# A helical minibinder against a bacterial VanZ-like protein

Target, a bacterial VanZ-like domain-containing protein: MAQKLRLWLPALVWMGVIFGFSAWPINHEAQFSWLDFIIKKTAHVTEYAILYWLVWRAWSNEGRKVNTKIFIWSFILSFFYALSDEWHQTLTPGREGRLRDVGFDSLGMLLSLTWLRSKL

Starting binder, 74 residues: SPDDELTRAMKAMIIFASLIVLLDLYLRGGGASEQDIIETIVGLKLLALLYKAVEIQHPEREREAEREREREHQ

The site was largely helical. Target I72, F75, F79, L107, L110 and L113 formed a hydrophobic stretch, with R117 at one end and, at the other, the charged K41, E96, R98 and R100 beside the aromatic F32, W34 and F37. The binder laid two helices along it.

All structures and binding effects described here were computed, not measured. Each design was made from the best one so far, called the working design, and compared with it. Edited positions always belong to the binder.

## The hydrophobic middle

M13→R + A17→Y: binding was predicted to deteriorate sharply, and no reliable complex emerged. M13 had nestled among target I72, F75, L110 and L113, while A17 only grazed target G103 and S106. A charge in that greasy pocket, or a large ring in place of alanine, could each have been responsible.

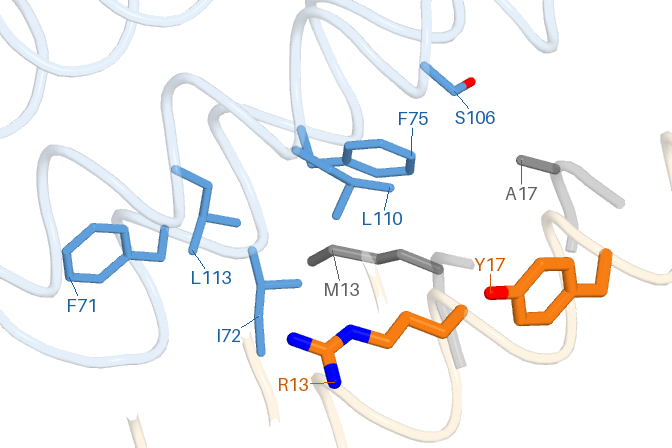
M13→R + A17→Y laid onto the earlier pose near target I72, F75, S106, L110 and L113, with old side chains gray, new ones orange and target residues blue. The close-ups each come from a single predicted structure, whose polar contacts are dashed; the description keeps to bonds found in a majority of the models.

L23→F + I41→K + G43→A + L47→F gave a predicted better binder, which became the working design. A43 rested against target F104, which glycine had hardly reached, and F47 added target G103 to the existing contact with L107. F23 stayed on target L99, and the binder's K41 made no lasting contact. Closer packing and alanine's preference for helices may have helped, but no edit was isolated.

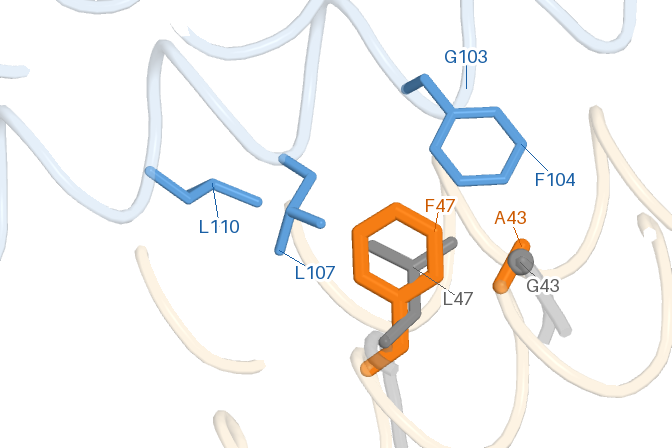
L47→F + G43→A beside target G103, F104, L107 and L110.

## Around target R100

The E5→K + F23→I + D36→N + T40→I variant was predicted to lose affinity. N36 hydrogen-bonded to target R100 where aspartate had formed a salt bridge, and K5 largely withdrew from target T68. I23 still met target L99, and position 40 remained marginal. Neutralizing a partner of R100 was one plausible cost.

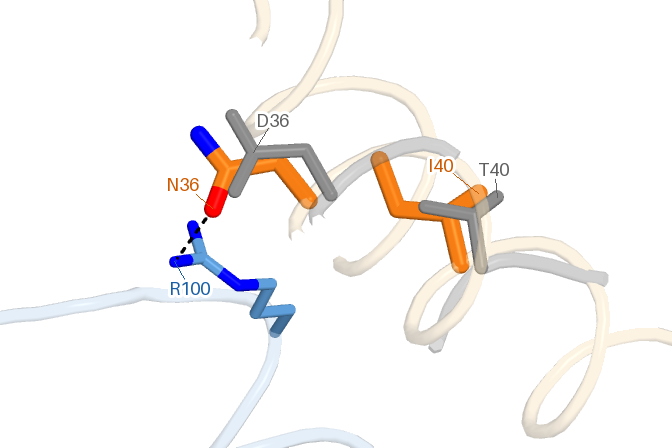
D36→N + T40→I beside target R100.

With E39→V + L46→R + Q57→S + R61→Q, predicted binding deteriorated. V39 packed against target F37, R100 and F104 but could not replace glutamate's salt bridges to target K41, R98 and R100. R46 brought a charge against target L107, and neither S57 nor Q61 held on near target R117. Both polar ends had changed, so the loss could not be localized.

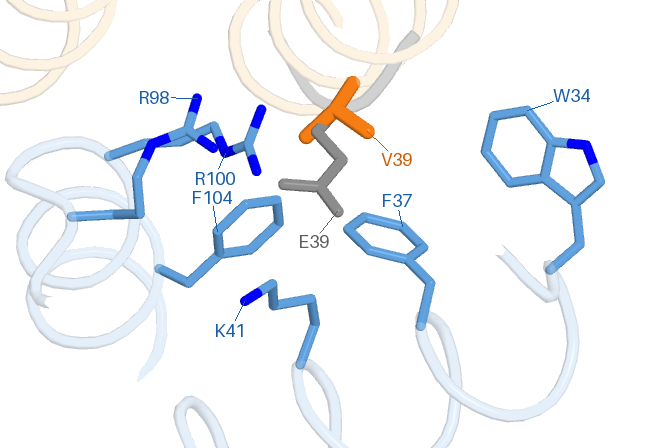
E39→V among target W34, F37, K41, R98, R100 and F104.

## Along helix 1 and its neighbors

F16→L + P59→A yielded a better binder in the prediction and was carried forward. L16 lay against target F79 just as phenylalanine had, and position 59 had no stable target contact before or after. The contacts did not explain the gain, although removing a proline may have steadied helix 2.

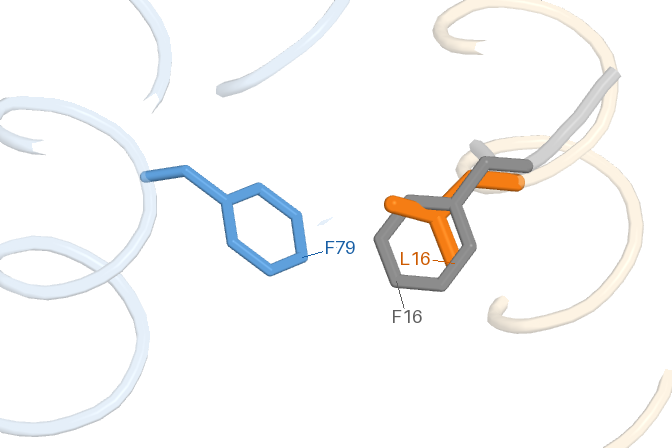
F16→L beside target F79.

The L6→F + D24→W + D36→Y + F47→D variant was predicted to lose much of its affinity, with no dependable binding pose. L6 had fitted between target T68, F71 and R117, and both aspartates had paired with target R100. The edits removed those charges and put a carboxylate where F47 had covered target G103 and L107, so several causes were plausible.

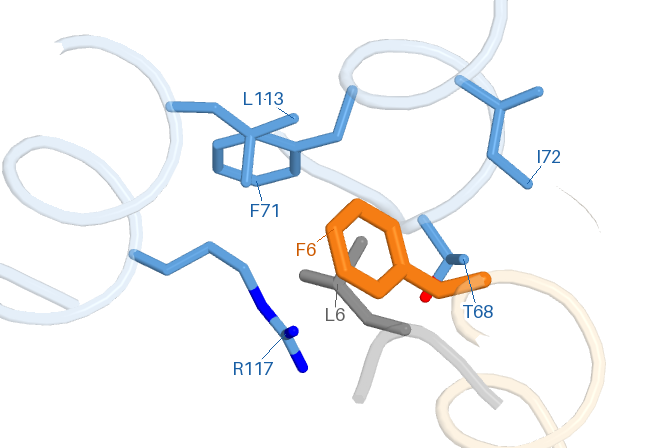
L6→F near target T68, F71, I72, L113 and R117.

## The charged patch

D24→N + R28→I + E39→Q + V54→T: modelled binding fell steeply, again without a trustworthy complex. D24 had paired with target R100, R28 with target E96, and E39 with target K41, R98 and R100, whereas V54 only brushed target T114. Because the amides roughly preserved the shapes of the acids, the result suggested that charge itself mattered here.

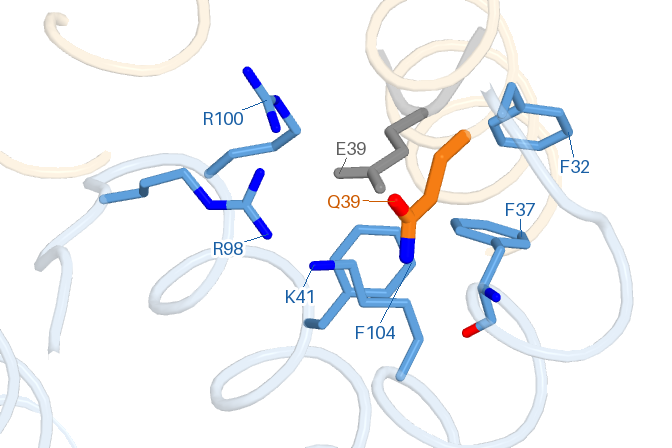
E39→Q laid onto the earlier pose near target F37, K41, R98 and R100.

E39→D + L50→A produced a predicted poorer binder. D39 retained the salt bridges but no longer packed against target F37 and K41, and A50 lost leucine's contact with target L110. Either shortening may have loosened the fit, even with the charge preserved.

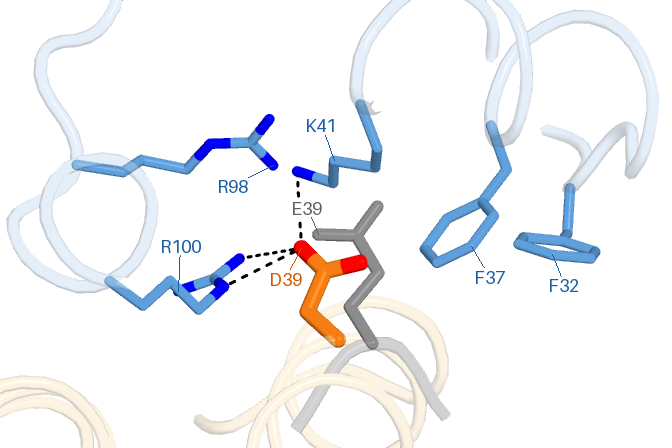
E39→D beside target F37, K41, R98 and R100.

## The methionines of helix 1

The D3→E + M13→L + I14→F + D24→I variant showed a large predicted loss of affinity. Of the pocket that M13 had filled, L13 engaged only target F75. I24 gave up the salt bridge to target R100 and the hydrogen bond to the backbone of target L99. E3 kept its salt bridge to target R117 but lost the backbone hydrogen bond. F14 gained packing on target L110, evidently too little to compensate.

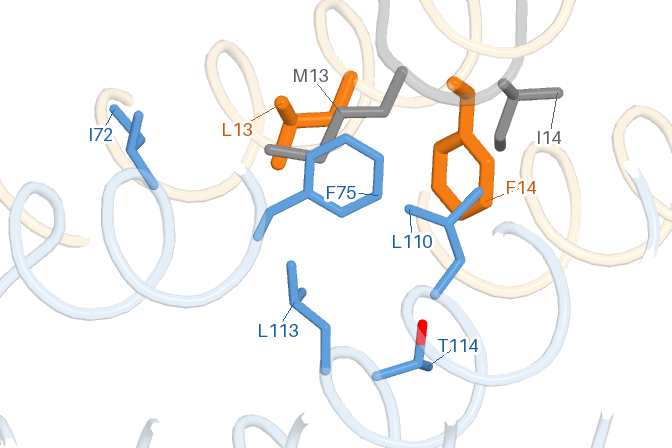
M13→L + I14→F near target I72, F75, L110, L113 and T114.

For M13→L + D36→Y + I38→F + R61→I, computed binding deteriorated greatly. L13 reached target F75 and L110 but again missed I72 and L113, suggesting that a branched chain fitted less well than flexible methionine. Y36 lost the salt bridge to target R100, F38 left target F32, and I61 could not hydrogen-bond to the backbone of target R117.

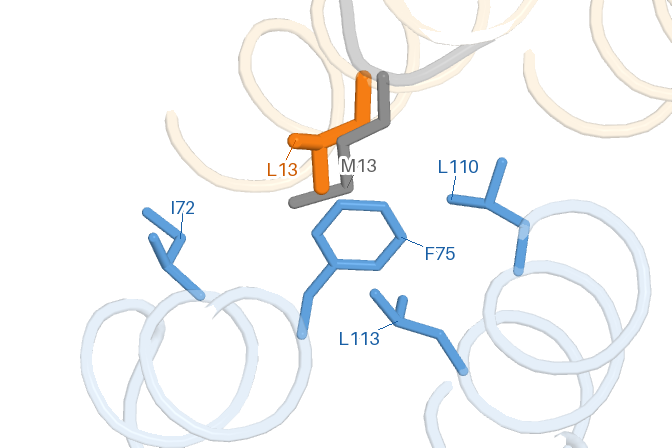
M13→L beside target I72, F75, L110 and L113.

M10→D + L50→V made a far poorer binder in the prediction. D10 formed a salt bridge with target R117 but abandoned methionine's packing on target L113, T114 and R117. V50 lost target L110, as alanine had, and the binder's Q57 lost its hydrogen bonds to target T114 and R117. A new ion pair was apparently a poor exchange for hydrophobic contact.

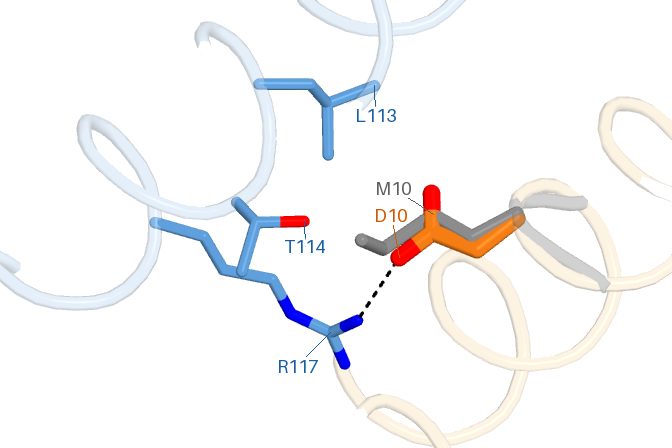
M10→D beside target L113, T114 and R117.

## Helix 2 and the ends of the site

The E39→Y + R61→E variant was expected to lose affinity. Y39 packed on target F32, F37 and R100 at the price of glutamate's salt bridges. E61 turned a like-charge approach to target R117 into a salt bridge, but the backbone hydrogen bond disappeared, as did the binder's D3 and D24 salt bridges to target R117 and R100. The new pairing seemed unable to offset these disruptions.

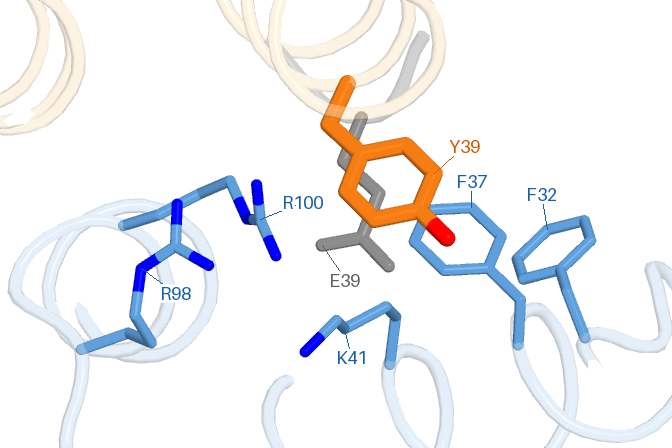
E39→Y among target F32, F37, K41, R98 and R100.

L27→H + F47→L: predicted binding held steady, and the working design was retained. H27 lost a faint contact with target L99, and L47 only skimmed target G103 and L107. The ring at 47 therefore looked dispensable, and was unlikely to explain the earlier gain alone.

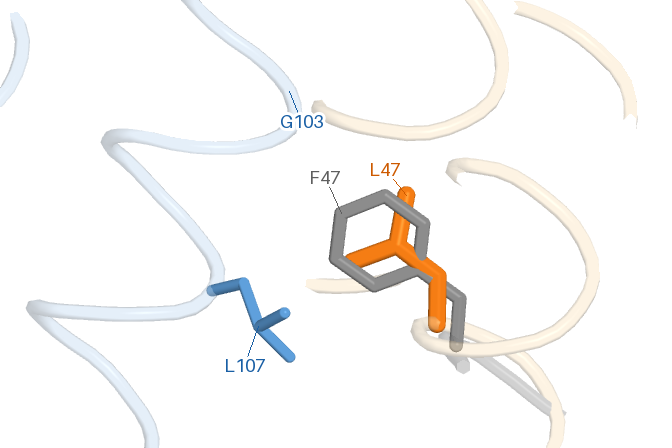
F47→L beside target G103 and L107.

D3→E + R61→H resulted in a predicted poorer binder. E3 preserved both the salt bridge and the backbone hydrogen bond to target R117, whereas H61 made no persistent contact. This pointed to R61, whose packing and hydrogen bond to R117 may have outweighed the repulsion between arginines.

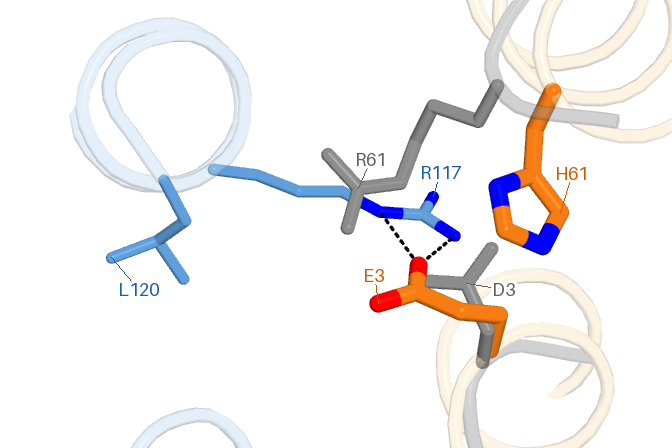
D3→E + R61→H near target R117 and L120.

The L27→P + Q35→V variant lost affinity in the calculation. V35 still lay against target F32, and P27 gave up only a glancing contact with target L99. These small changes did not account for the result, though proline may have distorted the end of helix 1.

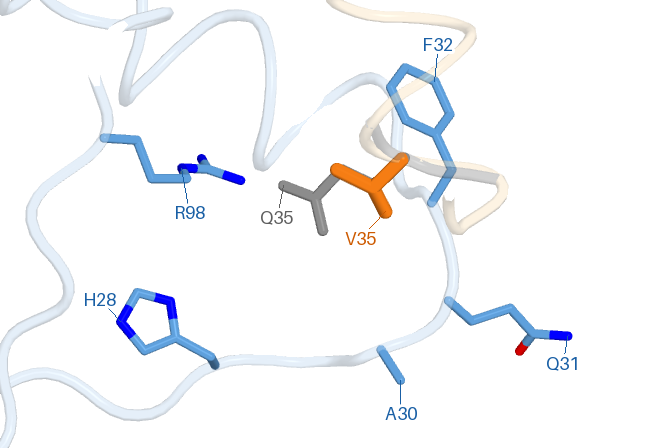
Q35→V near target Q31, F32 and R98.

With T7→D + M13→F + R28→E + D36→E, binding was predicted to deteriorate severely. D7 exchanged a hydrogen bond to target R117 for a salt bridge, and F13 kept target I72, F75 and L110 but missed L113. E28 lost the pairing with target E96, while E36 still bridged to target R100 but approached the like-charged E96. Pocket fit and charge balance may both have suffered.

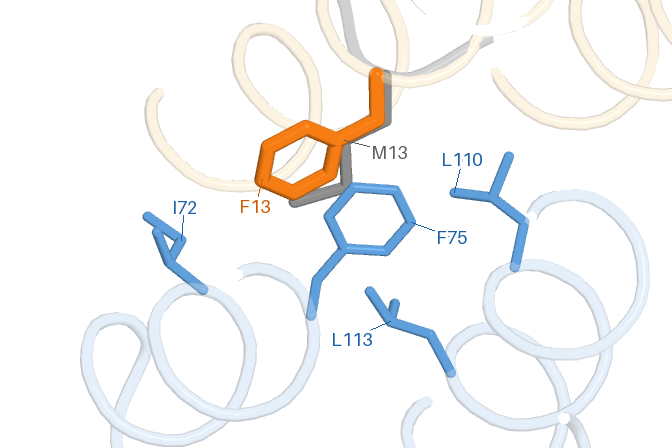
M13→F beside target I72, F75, L110 and L113.

I38→R + A43→T gave a weaker predicted binder. R38 still met target F32 and W34, and T43 still met target F104. Nearby, however, the binder's E39 lost packing on target K41 and R100, and its V42 left target W34, suggesting that the larger side chains had disturbed their neighbors.

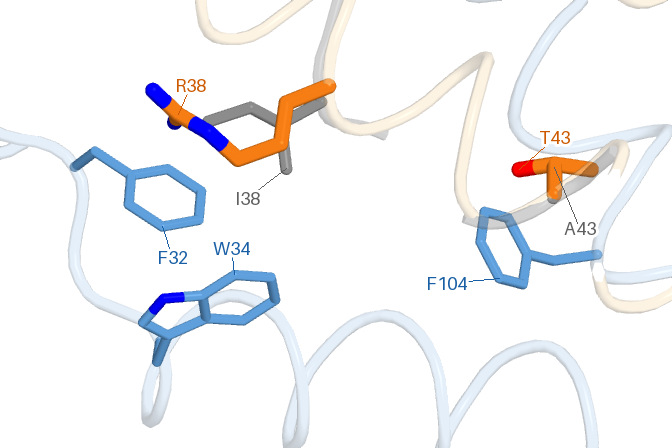
I38→R + A43→T near target F32, W34 and F104.

## What the target wants from a binder

The best design carried F16→L + L23→F + I41→K + G43→A + L47→F + P59→A. Its modelled interface was confident, and it was predicted to bind far better than the starting design.

Final binder: SPDDELTRAMKAMIILASLIVLFDLYLRGGGASEQDIIETKVALKLFALLYKAVEIQHAEREREAEREREREHQ

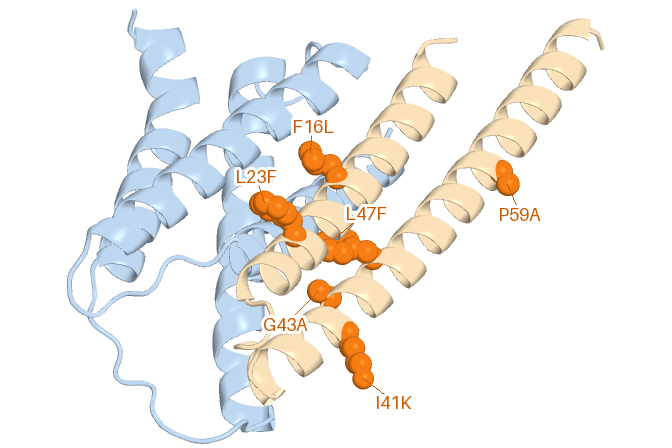
The final complex, with the target pale blue, the binder pale orange and side chains that differ from the start as orange spheres.

Since edits always came in groups, preferences at single positions remained inferences. Across the hydrophobic middle, the predictions favored binder M10 against target L113 and T114, M13 in the I72/F75/L110/L113 pocket, and L50 against L110. They also favored designs with leucine at 16, alanine at 43 and 59, and phenylalanine or leucine at 47.

At the charged patch, they favored binder D24, D36 and E39 around target R100, with R28 facing target E96. At the opposite end, binder D3, T7, Q57 and R61 held target R117, beside the packing of binder L6.

The predictions argued against replacing either of those methionines, neutralizing the acids, shortening L50, placing charges on the hydrophobic face, or removing R61 merely because it lay near another arginine.